A tryptophan on a helix of the target, a nickel-type superoxide dismutase maturation protease from Cyanophyceae, offered a broad aromatic face to the binder, with another tryptophan, a tyrosine and a leucine nearby. The starting design, a 79-residue minibinder, laid two helices against this patch and ran its C-terminal tail along the target's strands. All structures and outcomes here were predicted by computation, with no affinity measurements behind them.

Target sequence: MSQLPDAGWQEYGYWLLRQRRLFQVVGASMQPTLNPGDRVLASCKSPDVLLQPGDLVIAQHPFKPNLRLIKRVSEIFYDGGCYLTSDNVSDPTAQDSRSFGIVGQDLIVGQVTSVFYRVS

Starting binder: MSNLEKAFKIIAKDPRKIKSIEYYDDKKKKGSGILVRVKNDDGSEYFIYIRLKSSLAKLYIKLFKDQIKENLKIEKVYQ

Folding the sequences together gives this model.
């Protein structure tokens, strides 16, 4: 699995210039990569952002409009659709593409770029 | 960890601990920069001094204050 780096000086600058958004992780579905309470920075989606398998993303839940998720891209299809997975294989409450299928690129809010704060 | 990193992390984790962010210009001590007053849970206070050129310090003070306002309502992402 791709490791998510801790935020460095460039990420702090991007965050201050509003080129990154700060999000707090709720739940255990992305353990061990991210723990509940961890805070991450994400780049906001642009129309031309190319995702790769292994990227971490913030995605809008396709059937629950008030719910945003943090997930890993397992596969990207030719139309830009993403098959999303959870890093915690033992979490029975995780919602990802196993339950809701392929997520259209229009529902990808942004790509997670770094960990801003880790709960320890 | 640098003083700038310390301030970023407080803004992100617990912005309510930041009591003031002020421009500081004192050639006798640290030159120009940002003075951040932080209040601990026990009521004690301390300062973080961040040395920056005056124009950059003033820009960052505005940016820090804007980010504190937004981070008081941090968005959650779920499993």
């Amino acid at each position: 699995m791709s490791q998510l780096p801790d935020a460095g000086w460039q990420e702090y600058g991007y965050w201050l210039l509003r080129q990154r958004r700060l999000f707090q992780v709720v739940g255990a579905s992305m353990q061990p990569t991210l723990n509940p309470g961890d805070r991450v920075l994400a780049s906001c989606k642009s129309p031309d952002v190319l995702l790769q398998p292994g990227d971490l993303v913030i995605a809008q839940h396709p059937f629950k409009p008030n719910l945003r998720l943090i997930k890993r891209v397992s596969e990207i299809f030719y139309d830009g659709g993403c098959y999303l997975t959870s890093d915690n294989v033992s979490d029975p409450t995780a919602q990802d593409s196993r339950s809701f299928g392929i997520v259209g690129q229009d529902l990808i809010v942004g790509q997670v770029t770094s960990v801003f704060y880790r709960v320890s | 960890m640098s003083n700038l990193e310390k301030a970023f992390k407080i803004i992100a984790k617990d912005p309510r601990k930041i009591k003031s962010i002020e421009y500081y210009d004192d050639k006798k001590k640290k030159g120009s920069g940002i003075l951040v007053r932080v209040k601990n849970d026990d009521g004690s206070e301390y300062f973080i001094y961040i040395r920056l050129k005056s124009s950059l310090a003033k820009l960052y003070i505005k940016l820090f204050k804007d980010q504190i306002k937004e981070n008081l309502k941090i968005e959650k992402v779920y499993q």

Each mutation was made in the binder and compared with the baseline, the best design up to that point.

## Mutant 1: Gln67Lys

Gln67Lys ranked far higher and became the baseline. In the binder's second helix, glutamine had lain against target Trp15 and Leu16, hydrogen bonding to both the side chain and backbone of Trp15. Lysine kept the packing and the backbone bond, while binder Glu70 picked up the Trp15 side chain and the backbone of target Leu22. Some first-helix contacts faded. Lysine's long aliphatic stem may have suited this hydrophobic surface better.

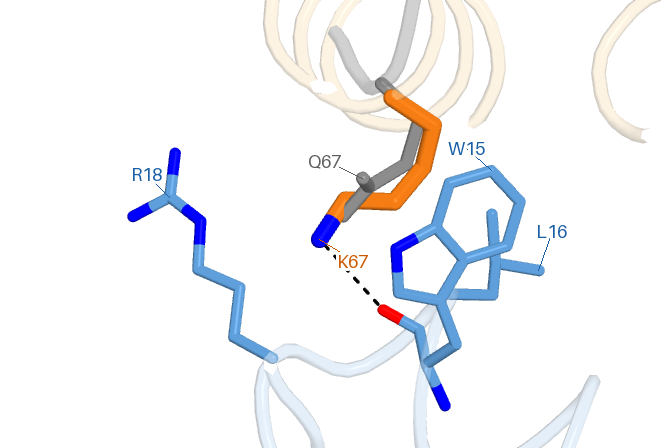
Gln67Lys beside target Trp15, Leu16 and Arg18, with the old side chain gray, the new one orange and the target's residues blue. Only one of the repeated predictions is pictured each time, with dashes for its possible hydrogen bonds; the description keeps to bonds found in a majority of the models.

## Mutant 2: Gln79Asn

Gln79Asn ranked about level with the baseline and was not kept. The binder's terminal glutamine had touched the target loop from Val26 to Ser29 and hydrogen bonded to target Thr93. The shorter asparagine preserved these contacts and added bonds to target Ser29, Lys71, Asp91 and Gln95. The richer network brought no predicted gain, perhaps because the new bonds merely replaced bonds to water.

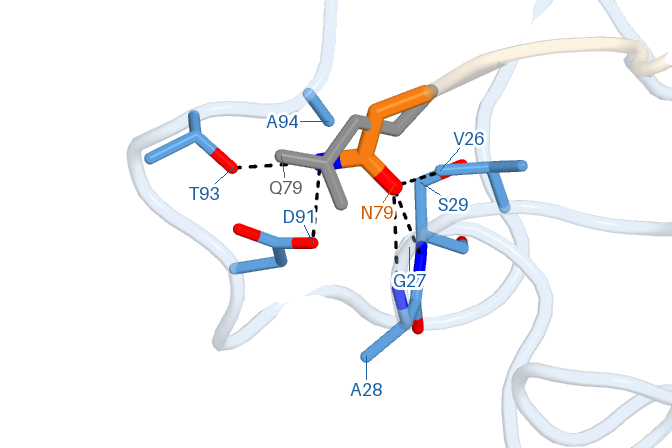
Gln79Asn with target Val26 to Ser29, Asp91 and Thr93.

## Mutant 3: Glu75Pro

Glu75Pro came out far behind in the prediction and was dropped. In the binder's tail, glutamate had formed salt bridges with target Arg21 and Arg68. Proline lost them, though it still met target Phe23 and the Gln24 backbone, and binder Glu70 lost its bonds to target Trp15 and Leu22. Proline's ring restricts the backbone and removes an amide hydrogen, which may have strained this strand-like segment.

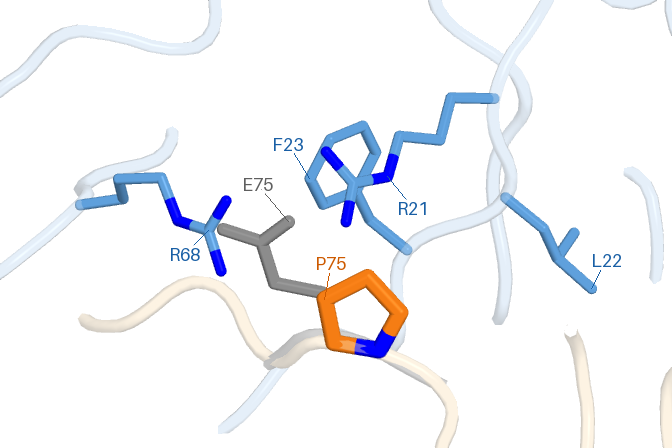
Glu75Pro with target Arg21, Leu22, Phe23 and Arg68.

## Mutant 4: Ala12Gly

Ala12Gly was expected to enhance affinity, and it joined Lys67 in the baseline. The first-helix alanine had rested against target Tyr12 and Phe116. Glycine gave up that packing and made a backbone hydrogen bond to target Arg39. Binder Leu4, Glu5 and Lys9 gained contacts with target Trp9 or Tyr12, although binder Glu70 let go of target Trp15 and Leu22. Removing the methyl group plausibly let the helix settle more comfortably.

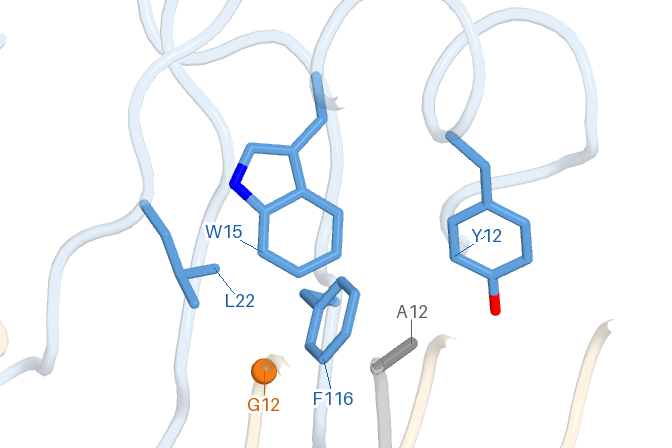
Ala12Gly with target Tyr12, Trp15, Leu22 and Phe116.

## Mutant 5: Gln79Asn

On the new baseline, Gln79Asn was expected neither to help nor to hurt. Asparagine again added hydrogen bonds around target Ser29, Lys71, Asp91 and Gln95, with nothing changing elsewhere. Either amide seemed to serve at the chain's end, and glutamine stayed.

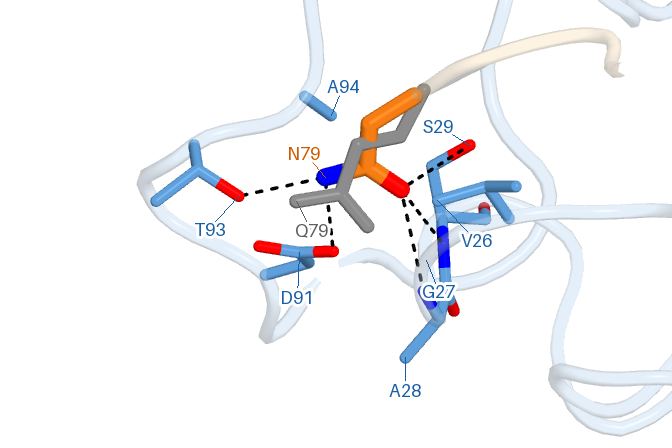
Gln79Asn with target Gly27, Ala28, Ser29, Asp91 and Thr93.

## Mutant 6: Glu75Asp

Glu75Asp came out about even and was set aside. Despite its shorter reach, aspartate kept the salt bridges to target Arg21 and Arg68, along with the Phe23 and Gln24 contacts. A few peripheral interactions lapsed, including the salt bridge from binder Asp66 to target Arg18, at no evident net cost.

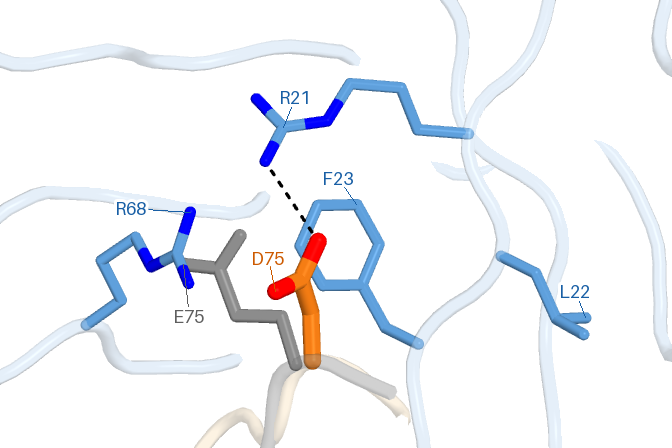
Glu75Asp with target Arg21, Phe23 and Arg68.

## Mutant 7: Tyr78Ile

By the score, Tyr78Ile was inferior, so tyrosine remained. This tail residue had lain against target Val26 and Leu67 while pairing its backbone with target Arg68 and Ile70. Isoleucine kept the hydrophobic contacts but lost the backbone bond to Ile70. The flat aromatic ring may have held the tail in a better position for strand pairing.

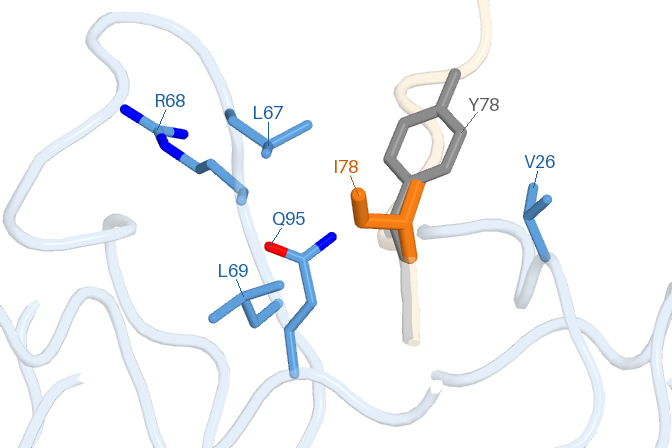
Tyr78Ile with target Val26, Leu67, Arg68 and Leu69.

## Mutant 8: Lys9Phe

Lys9Phe was expected to reduce affinity and was not adopted. From the first helix, lysine had hydrogen bonded to target Tyr12 and the backbone of target Phe116. Phenylalanine traded those bonds for packing against target Phe116 and Tyr117. Meanwhile, binder Phe8 slipped from target Trp9 and Tyr12, and binder Ile11 from target Trp15. The new ring seemed to gain its contacts at its neighbors' expense.

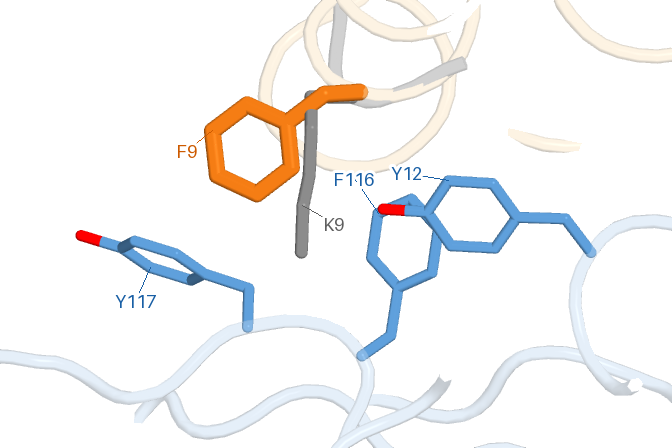
Lys9Phe with target Tyr12, Phe116 and Tyr117.

## Mutant 9: Glu75Met

With Glu75Met the ranking hardly moved, and the baseline stood. Methionine gave up the salt bridges, lay against target Arg21 and Phe23, and retained the backbone bond to target Gln24. A negative charge therefore appeared dispensable here, as is often true of ion pairs accessible to water.

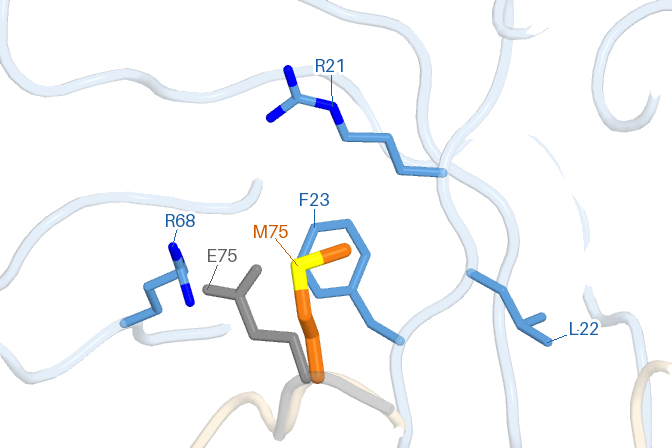
Glu75Met with target Arg21, Phe23 and Arg68.

## Mutant 10: Asn71Tyr

Asn71Tyr ranked far lower and was discarded. Asparagine, late in the second helix, had only grazed target Trp15 and Leu22. Tyrosine reached target Arg39, packing against it and forming a hydrogen bond, and binder Glu70 regained its bonds to target Trp15 and Leu22. However, binder Phe8, Lys9 and Lys13 lost contacts with target Tyr12, Phe116 and Tyr117, respectively. The bulky ring may have crowded the interface and shifted the first helix.

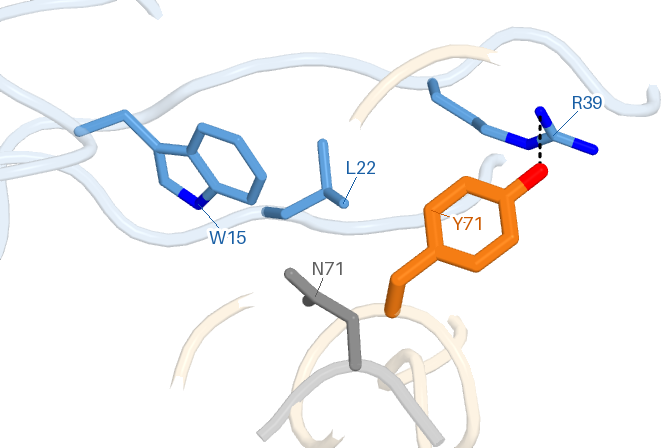
Asn71Tyr with target Trp15, Leu22 and Arg39.

## Mutant 11: Leu63Val

Leu63Val was expected to hurt badly, and leucine was retained. Both side chains touched target Leu16 from the second helix, but with valine, binder Phe8, Lys9 and Ile11 each lost contacts. Valine is shorter, branches at its beta carbon and favors helices less, so it probably supported the helix pair less well.

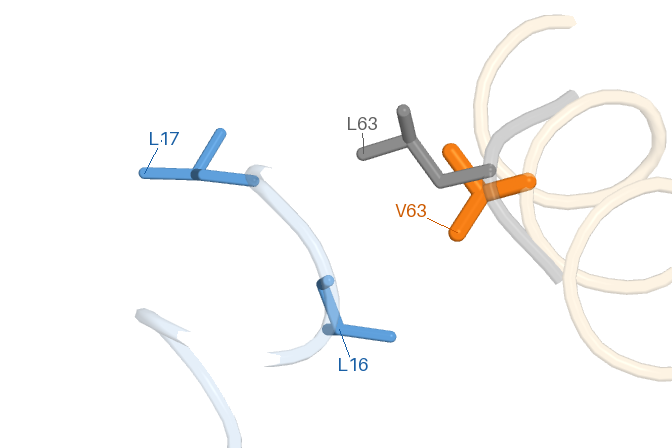
Leu63Val with target Leu16 and Leu17.

## Mutant 12: Glu75Leu

Glu75Leu was on a par with the baseline by the score and was not carried forward. Leucine had no salt bridges to offer but kept the contacts with target Phe23 and the Gln24 backbone. With aspartate, methionine and leucine all tolerated, proline's penalty looked more like a matter of backbone geometry than of lost charge.

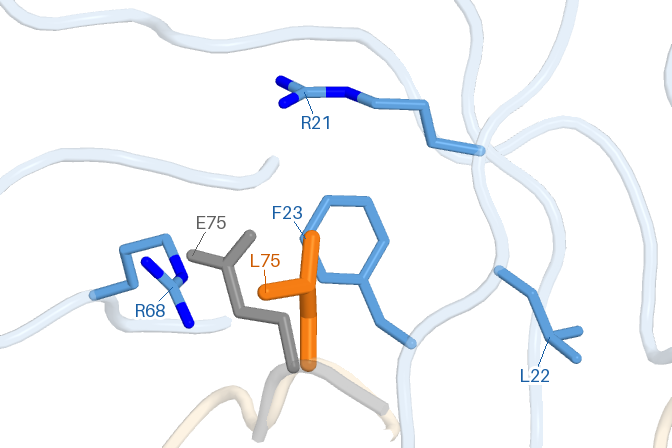
Glu75Leu with target Arg21, Leu22, Phe23 and Arg68.

## Mutant 13: Leu63Ile

The prediction put Leu63Ile far behind, leaving the baseline unchanged. Isoleucine failed to maintain leucine's contact with target Leu16, and binder Leu4 and Phe8 lost target Trp9. Since isoleucine matches leucine in size but shares valine's beta branch, shape seemed to matter here beyond hydrophobicity alone.

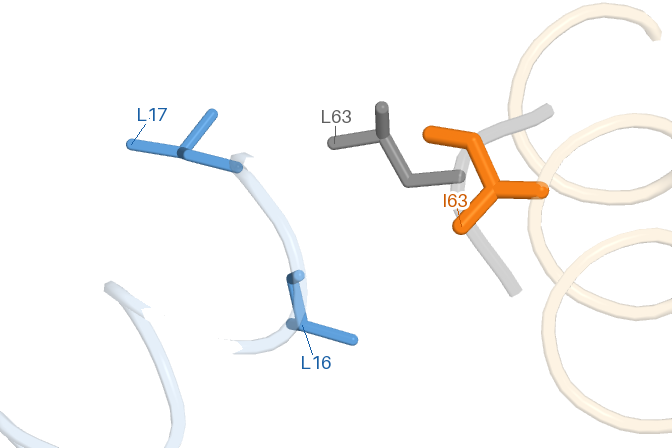
Leu63Ile with target Leu16 and Leu17.

## Mutant 14: Lys67Phe

Lys67Phe was far inferior by the score and was abandoned. Lysine had stretched across target Trp15 and Leu16 to bond with the Trp15 backbone, despite the like charge of target Arg18 nearby. The phenylalanine mutant could not be placed reliably on the target, so its contacts could not be read. A rigid ring with no hydrogen bond donor was presumably a poor substitute.

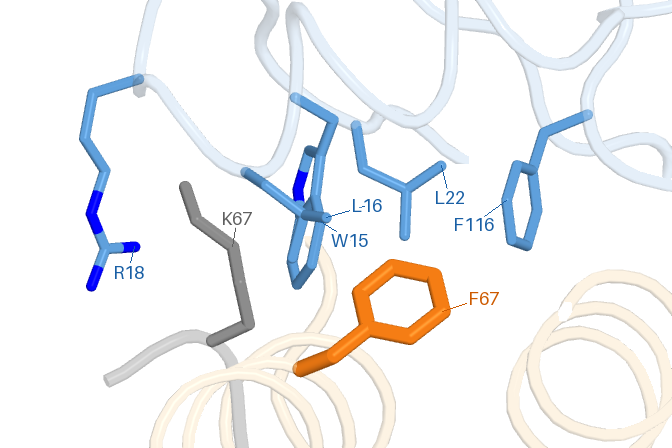
Lys67Phe with target Trp15, Leu16, Arg18, Leu22 and Phe116.

## Mutant 15: Asn71Ser

Asn71Ser came out ahead in the prediction and entered the baseline alongside Gly12 and Lys67. Where asparagine had merely brushed the target, serine hydrogen bonded to target Arg39, and binder Glu70 re-engaged target Trp15 and Leu22. Binder Lys9 and Lys13 gave up some hydrogen bonds. Tyrosine had made similar gains yet fared far worse, suggesting that serine's advantage lay in supplying a hydroxyl without bulk.

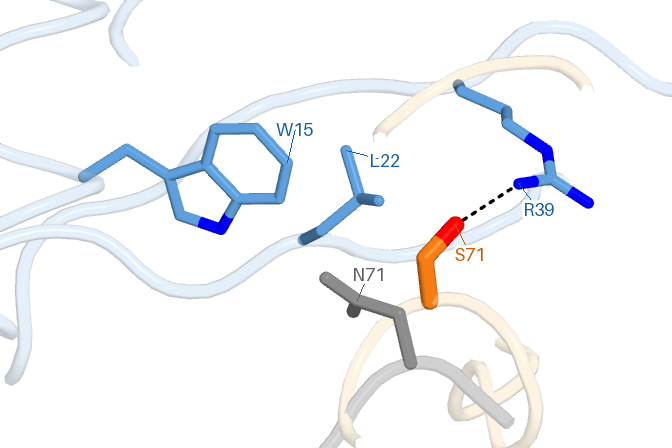
Asn71Ser with target Trp15, Leu22 and Arg39.

## Mutant 16: Lys67Gln

Lys67Gln, a return to the starting residue, was expected to reduce affinity sharply, so lysine stayed. Glutamine made the same Trp15 backbone bond and still touched target Trp15 and Leu16, but binder Glu70 lost Trp15 and binder Tyr60 lost Leu16. This echoed the first mutant. Lysine may have helped organize its neighbors, though the Glu70 contacts were unlikely to be the whole explanation, as Ala12Gly had improved while losing them.

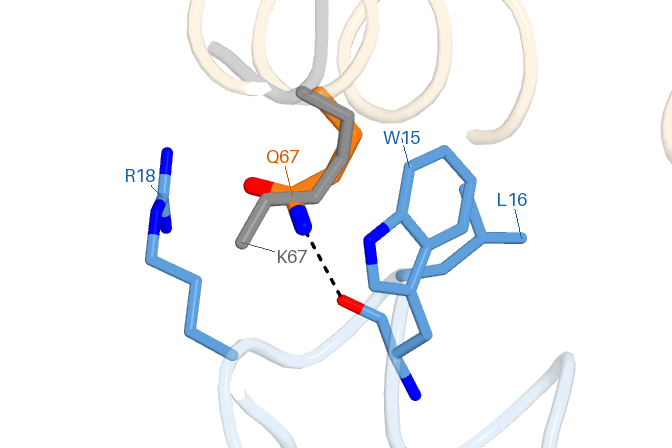
Lys67Gln with target Trp15, Leu16 and Arg18.

## Mutant 17: Glu5Lys

Glu5Lys left the expected affinity essentially unchanged and was not kept. Both residues leaned against target Trp9 and Tyr12 from the first helix. The indifference to charge reversal suggested that the contact relied on the aliphatic part of the side chain.

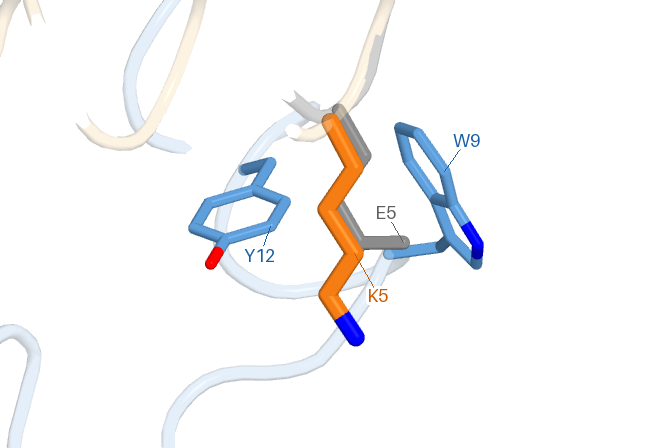
Glu5Lys with target Trp9 and Tyr12.

## Mutant 18: Phe64His

Phe64His ranked far below the baseline and was rejected. Phenylalanine had joined binder Tyr60 and Leu63 around target Leu16. With histidine, the prediction yielded no trustworthy arrangement of the complex. The smaller, more polar ring probably weakened this hydrophobic cluster or the binder's own core.

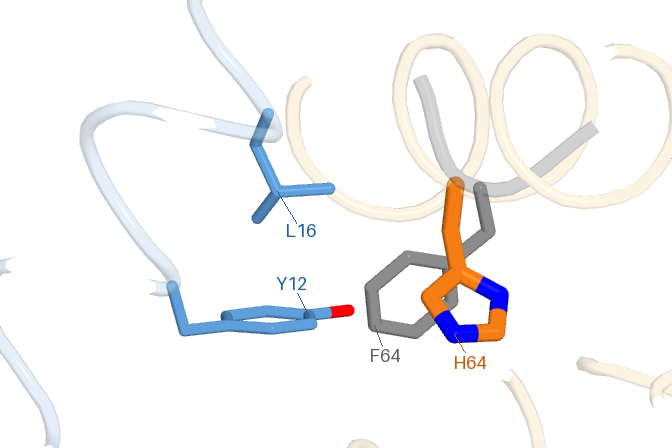
Phe64His with target Tyr12 and Leu16.

## The resulting design

The best design carried Ala12Gly/Gln67Lys/Asn71Ser. It ranked far higher than the start, and its interface was predicted with confidence.

Final binder: MSNLEKAFKIIGKDPRKIKSIEYYDDKKKKGSGILVRVKNDDGSEYFIYIRLKSSLAKLYIKLFKDKIKESLKIEKVYQ

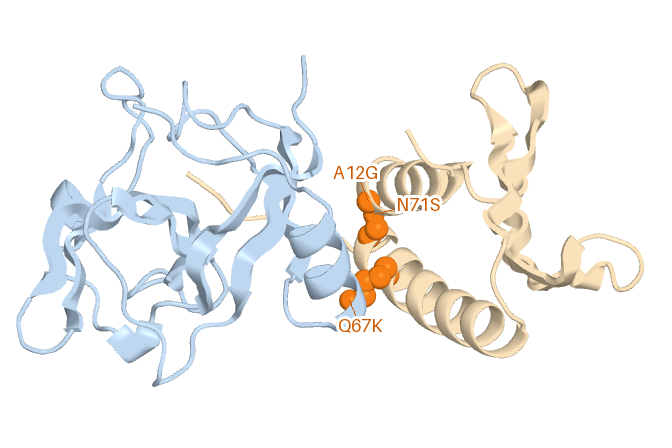
The whole final complex, with the target pale blue, the binder pale orange and the side chains that differ from the start as orange spheres.

## What the target wanted

The predictions favored a close hydrophobic fit around target Trp15 and Leu16. On the binder, this meant leucine at 63, phenylalanine at 64 and lysine at 67, whose long stem and terminal donor suited the site far better than glutamine or phenylalanine. Binder Phe8, never varied, spanned target Trp9, Tyr12, Trp15 and Leu16. Near target Arg39, small residues were preferred: glycine at binder position 12 and serine at 71.

The binder's tail formed the other part of the interface, pairing its backbone with target Gln24, Val26, Arg68 and Ile70, while the untested binder Ile74 and Val77 supplied hydrophobic contacts. Tyrosine was favored over isoleucine at 78. Position 75 accepted acidic or hydrophobic side chains, 79 either amide, and 5 either charge.

The predictions argued against beta branching at 63, a polar ring at 64, aromatic bulk at 9, 67 or 71, and proline at 75. Extra hydrogen bonds or salt bridges were not rewarded in themselves, and the favored side chains appeared to be those that let both helices and the tail fit together.